# Replacement series in a minibinder against ubiquitin-conjugating enzyme E2 C

Target, ubiquitin-conjugating enzyme E2 C: MAQNISPEHSGVDTGKQGANSCAAKHGHAVSKRLQKELMNLMMGTEKGISAFPDGENIFKWIGTITGAANTVYAGQKYRLSLEFPNSYPYAPPAVKFLTPCFHPNVDLAGCICLDILKDKWSALYDVRTILLSIQSLLGEPNNDSPLNAQAAMMWADQAEYKKYLDAFYEKHKDT

Starting binder: MSKMEIAIEQLEEKYEKLTELVPIVIRHYREGEIDAKTFVTVMRLIMKWVGQDADDILDDVLN

All structures and effects on binding described here are computed predictions, not measurements.

Variant 1. With E20R and L21A, predicted binding suffers relative to the starting design. Both positions lie in binder helix 2. Leu21 rests against the target's helical Met39, Met42 and Met43, whereas Ala21 reaches only Met39, and binder Val42 also loses contact with Met42. Arg20 lies against target Met43 as Glu20 does. Thinner hydrophobic cover over the methionines is a plausible cause, although the replacements are not tested separately. The starting design remains the current lead.

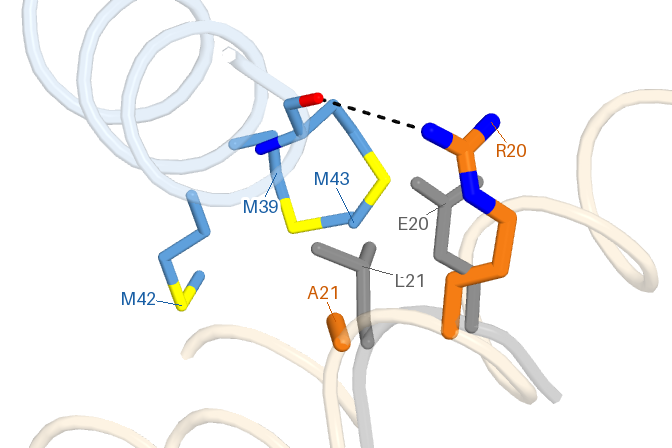
L21A and E20R beside target Met39, Met42 and Met43, with old side chains in gray, new ones in orange and target residues in blue. Here and below, any dashes link polar atoms that lie close in one sampled model; the text counts only contacts that most of the models share.

Variant 2. The replacement is V25A, and modelled binding improves. Val25, in binder helix 2, only grazes target Met42, and the smaller Ala25 does the same, so the contacts do not explain the gain. V25A is carried forward into the current lead.

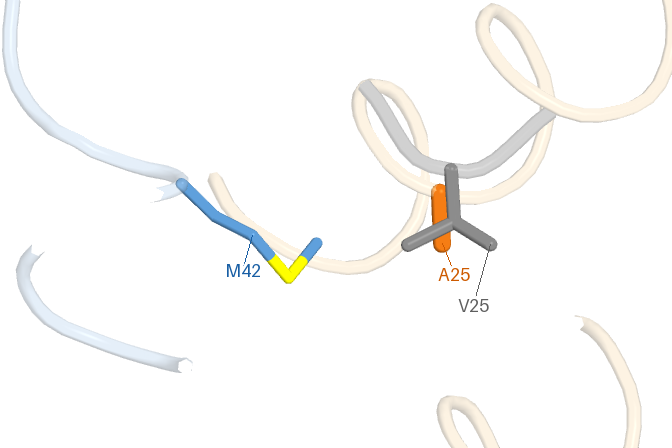
V25A shown with target Met42.

Variant 3. Carrying V42I, the binder is predicted to bind worse than the current lead. Val42 in binder helix 3 sits against target Met42. Isoleucine, longer by one carbon, keeps that contact and also reaches target Phe52. The added hydrophobic contact brings no net benefit, which suggests that the space suits the smaller side chain. Val42 stays.

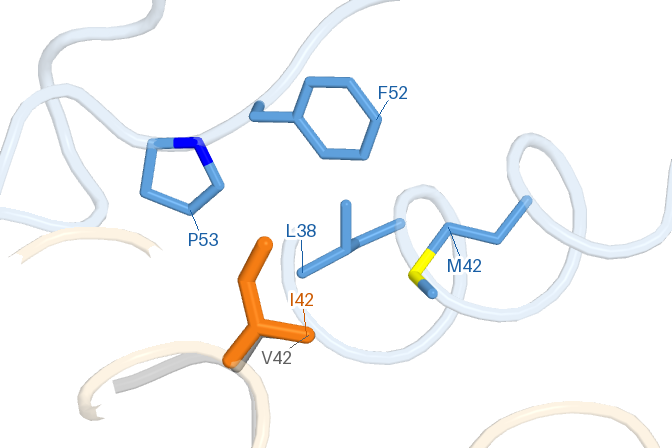
V42I among target Leu38, Met42, Phe52 and Pro53.

Variant 4. Introducing A25L is expected to leave binding about the same. Where binder Ala25 hardly meets target Met42, Leu25 presses against both Met42 and Phe52. Meanwhile binder Val42 loses its contact with Met42, so leucine may be trading one piece of hydrophobic packing for another. The current lead keeps Ala25.

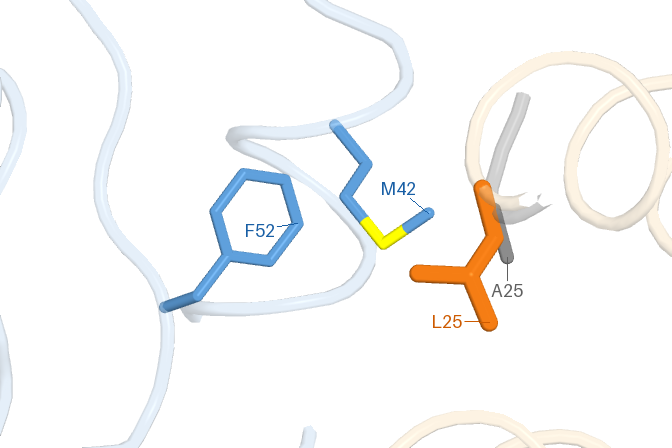
A25L beside target Met42 and Phe52.

Variant 5. The binder bearing E33R and T41N is predicted to engage the target far less tightly than the current lead does. Glu33, in a binder loop, hydrogen-bonds to target Ser50; Arg33 gives up that bond and brings a positive charge close to target Lys77. In binder helix 3, Asn41 keeps the packing and backbone hydrogen bond that Thr41 makes with target Gly55 and adds contact with Glu56, but binder Thr38 loses its bond to the backbone of target Pro53. Charge repulsion and lost hydrogen bonds could both contribute. Neither replacement is kept.

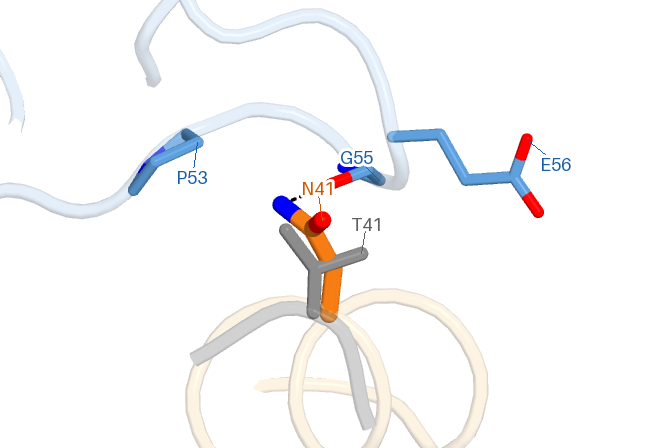
T41N with target Pro53, Gly55 and Glu56.

Variant 6. Relative to the current lead, M1P and E16G make a better binder in the prediction. Position 1 is at the binder's N-terminus and position 16 is in helix 1, and neither has a persistent target contact before or after. Elsewhere, binder Lys17 ceases to touch target Met43. Proline restricts the backbone and glycine loosens it, so an indirect effect on the binder's shape is possible, but the contacts give no explanation. Both replacements join the current lead.

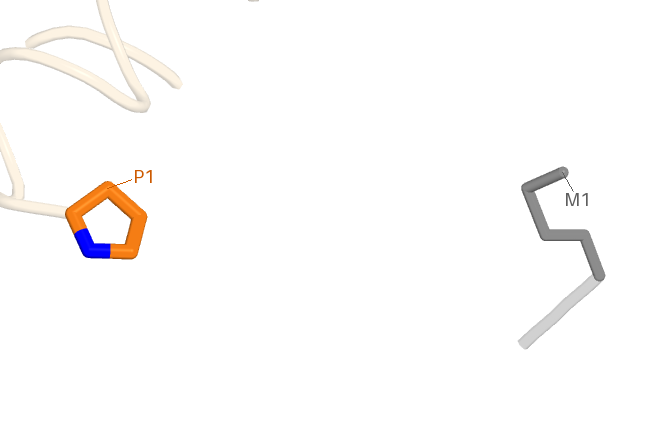
M1P, with the old binder laid onto the new pose and no target residue near enough to draw.

Variant 7. With I46H and W49E, computed binding suffers badly. In binder helix 3, Ile46 contacts target Met39, and Trp49 lies against target Lys36 and Met39. His46 still meets Met39, but with a more polar ring, while Glu49 has no lasting contact. The hydrogen bond from binder Glu33 to target Ser50 also disappears. Polar groups probably suit this methionine surface poorly, though the share of each replacement is unresolved. The current lead is unchanged.

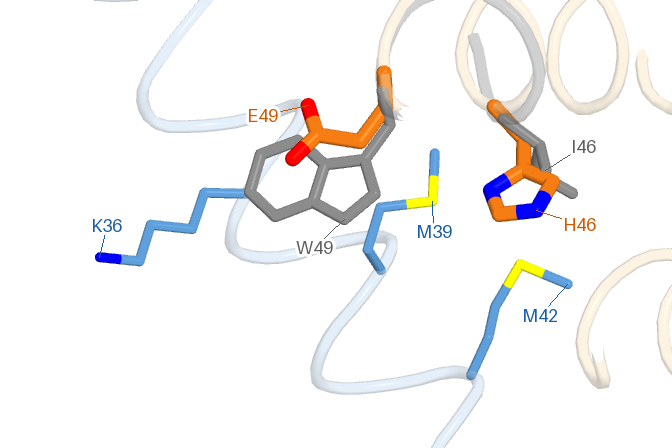
I46H and W49E near target Lys36, Met39 and Met42.

Variant 8. Here the replacements are L21E and E33D, and predicted binding worsens sharply. Binder Leu21 spans target Met39, Met42 and Met43; Glu21 retains only Met42 and puts a carboxylate on a nonpolar surface, where shedding water is likely to be costly. In the binder loop, Glu33 bonds to target Ser50 and leans on Phe52. The shorter Asp33 has the same charge but does neither, merely brushing target Lys77. Either change could account for the drop, and both are set aside.

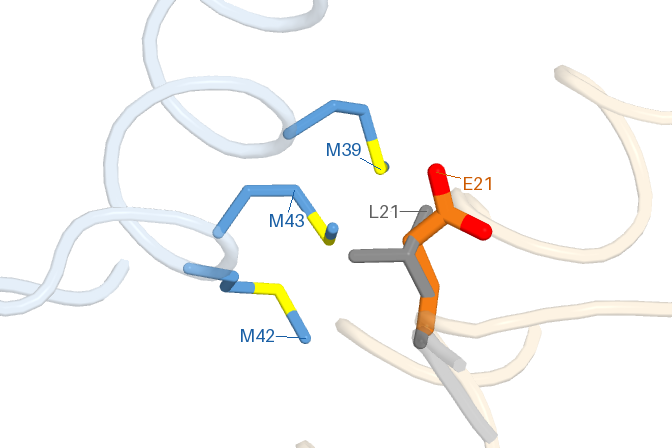
L21E with target Met39, Met42 and Met43.

Variant 9. Carrying E33H and T38N, the binder is modelled as binding much worse than the current lead. His33 only skims target Ser50 and Phe52, both of which Glu33 engages. Thr38 in binder helix 3 hydrogen-bonds to the target backbone at Pro53 and Gly55, and Asn38 holds only Gly55. The binder also shifts on the target: its His28 gains a bond to the backbone of target Met42 and its Trp49 meets target Gln35, while its Glu20, Leu45 and Ile46 come away from target Met43, Gln35 and Met39, respectively. One or both of the original residues may therefore help seat the binder, and both stay.

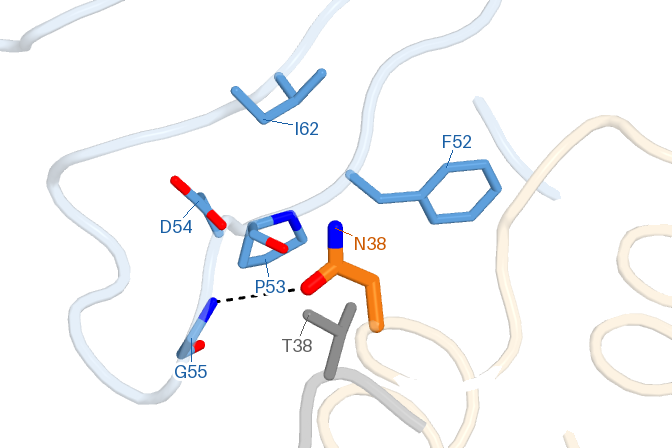
T38N among target Phe52, Pro53, Asp54, Gly55 and Ile62.

Variant 10. Introducing W49S and A54V is predicted to raise binding to the target. Binder Trp49 covers target Lys36 and Met39, whereas the small, polar Ser49 makes no sustained contact. Position 54, in a binder loop, has no regular target partner as either alanine or valine. The tryptophan's packing appears dispensable in this setting, but the contacts do not show why the pair helps or which replacement is responsible. Both are carried into the current lead.

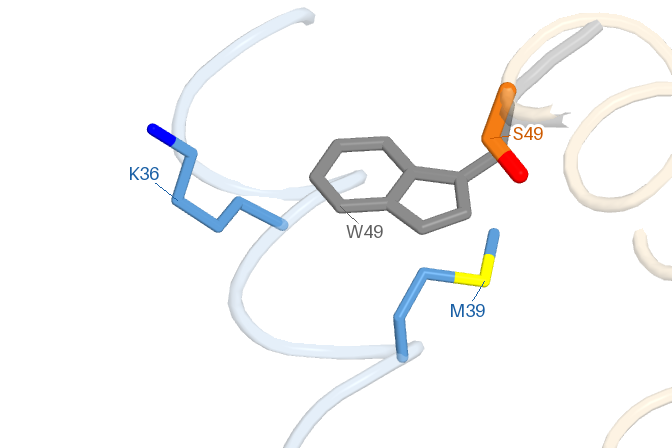
W49S beside target Lys36 and Met39.

Variant 11. The binder bearing L21Y and V42K is expected to engage the target much less tightly than the current lead does. Binder Leu21 and Val42 both rest on target Met42, with Leu21 also covering Met39 and Met43. The variant cannot be placed reliably on the target, so its new contacts are unknown. A bulky phenol and a charged amine plausibly fit this hydrophobic patch poorly. Neither replacement is retained.

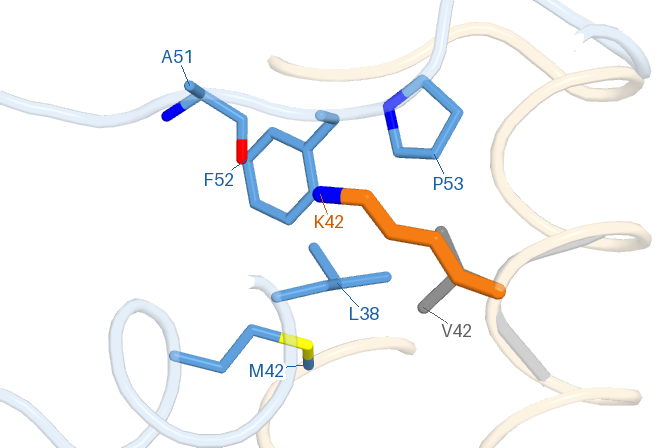
V42K, with the variant laid onto the earlier design's pose, among target Leu38, Met42, Ala51, Phe52 and Pro53.

Variant 12. Relative to the current lead, H28M and M47F give a far poorer predicted binder. His28 in binder helix 2 lies against target Phe52, as does Met28, and position 47 in helix 3 has no stable target contact in either form. The differences appear elsewhere: binder Ile24 leaves target Met42, binder Glu33 loses target Ser50 and Phe52, and binder Thr38 picks up Phe52. Losing the histidine ring or adding bulk at position 47 may disturb the neighbouring side chains. The current lead stands.

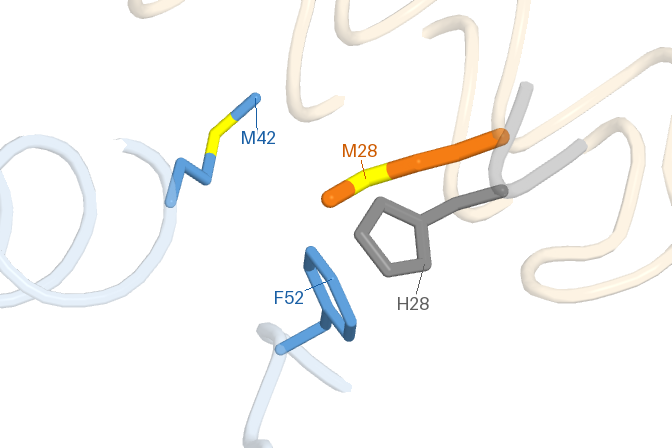
H28M with target Met42 and Phe52.

Variant 13. With I46L alone, predicted binding suffers heavily. Binder Leu46 touches target Met39 and Met42 just as Ile46 does, and binder Ser49 gains contact with Met39. However, binder Glu33 loses both its hydrogen bond to target Ser50 and its packing against Phe52. Leucine and isoleucine are isomers, so the result points to side-chain shape, perhaps through its effect on how helix 3 sits. Ile46 stays.

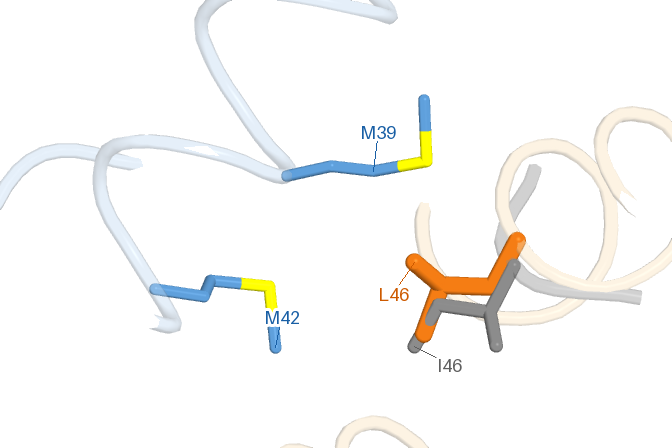
I46L beside target Met39 and Met42.

Variant 14. This variant pairs I46L with L62Q, and computed binding worsens greatly. Binder Leu46 keeps target Met39 but here loses Met42. Position 62, in the binder's C-terminal loop, has no consistent target contact as leucine or glutamine. Since I46L alone produces a large drop, it is probably enough to explain this one, and L62Q offers no evident rescue. Neither is adopted.

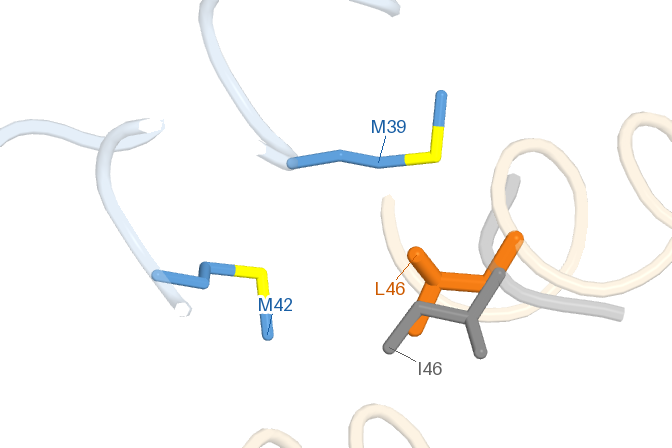
I46L in this variant, with target Met39 and Met42.

Variant 15. Carrying A25I, the binder is predicted to bind much like the current lead. Ile25 turns alanine's marginal contact with target Met42 into packing against Met42 and Phe52, and binder Val42 gains target Pro53. As with leucine here, more contact yields no clear advantage. Because both larger residues roughly match alanine, neither size nor branching alone explains why valine fares worse. Ala25 remains.

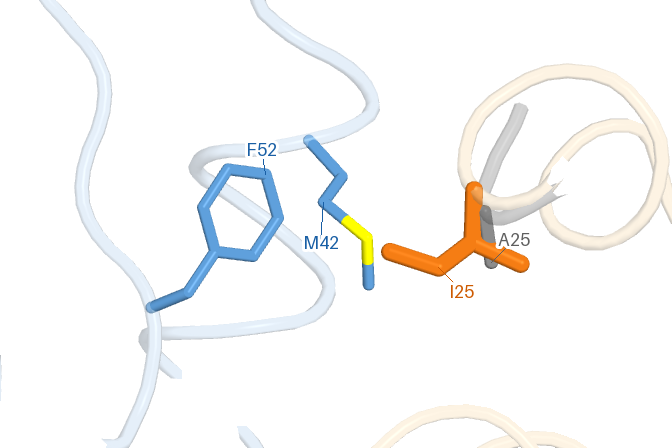
A25I beside target Met42 and Phe52.

Variant 16. Introducing L21F is expected to lower binding steeply. Binder Phe21 reaches target Met39, Met42 and Met43, as Leu21 does. Yet binder Ile46 loses Met42, and binder Glu33 parts from target Ser50 and Phe52. The larger, rigid ring may keep its own partners at the expense of the surrounding fit. The current lead keeps Leu21.

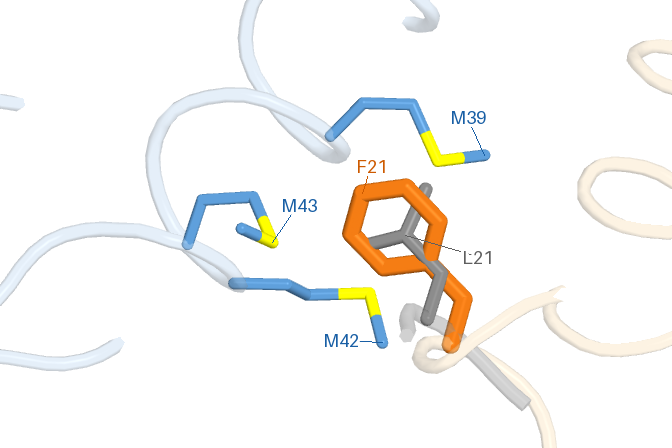
L21F with target Met39, Met42 and Met43.

Variant 17. The binder bearing L21I is modelled as engaging the target far less tightly than the current lead does. Binder Ile21 preserves leucine's contacts with target Met39, Met42 and Met43, but binder Ile46 again loses Met42. That modest change only partly explains so large a drop; branching next to the backbone may alter how helix 2 meets the methionines. The replacement is not kept.

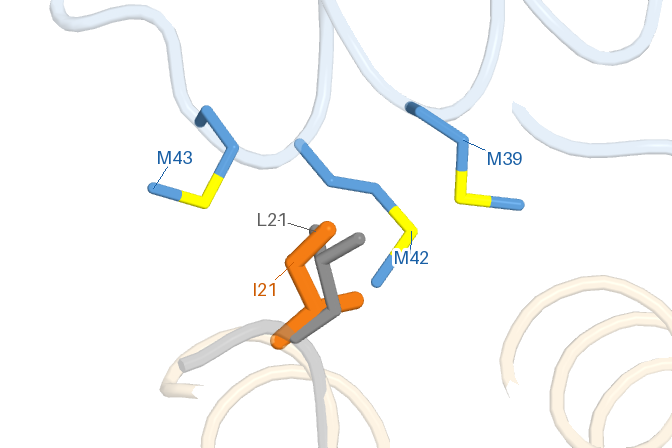
L21I with target Met39, Met42 and Met43.

The best design overall is variant 10, which carries M1P, E16G, V25A, W49S and A54V. Its interface is modelled with confidence, and its predicted binding is far better than that of the starting design.

Final binder: PSKMEIAIEQLEEKYGKLTELVPIAIRHYREGEIDAKTFVTVMRLIMKSVGQDVDDILDDVLN

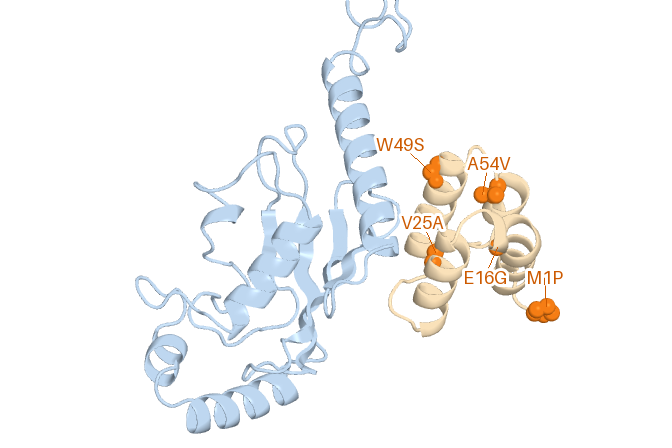
The whole final complex, with the target in pale blue, the binder in pale orange and side chains that differ from the start as orange spheres.

The predictions favor closely fitted aliphatic side chains over the target's Met39, Met42 and Met43. Binder Leu21 spans this patch, Ile46 covers Met39 and Met42, and Ile24 and Val42 meet Met42. Binder Glu20 and Leu45 flank them, against target Met43 and Gln35. Hydrophobicity alone is insufficient, since L21I, L21F and I46L each carry a large predicted cost and V42I also loses ground.

Along the target's strand and loop, the favored arrangement has binder His28, Glu33 and Ile34 around target Phe52, with the glutamate long enough to hydrogen-bond to target Ser50. The small polar Thr38 and Thr41 of the binder bond to the target backbone at Gly55, Thr38 also reaches Pro53, and binder Lys37 rests alongside on Gly55. The evidence for Glu33, His28 and the threonines comes from paired replacements, so their individual importance is less certain.

The predictions argue against charged or bulky residues at binder positions 21, 42 and 46, and against a positive charge near target Lys77. Position 25 accepts alanine, leucine or isoleucine, and position 49 need not be aromatic. Overall, they favor preserving the fit on the methionines and the hydrogen bonds beside Phe52 over simply adding contact.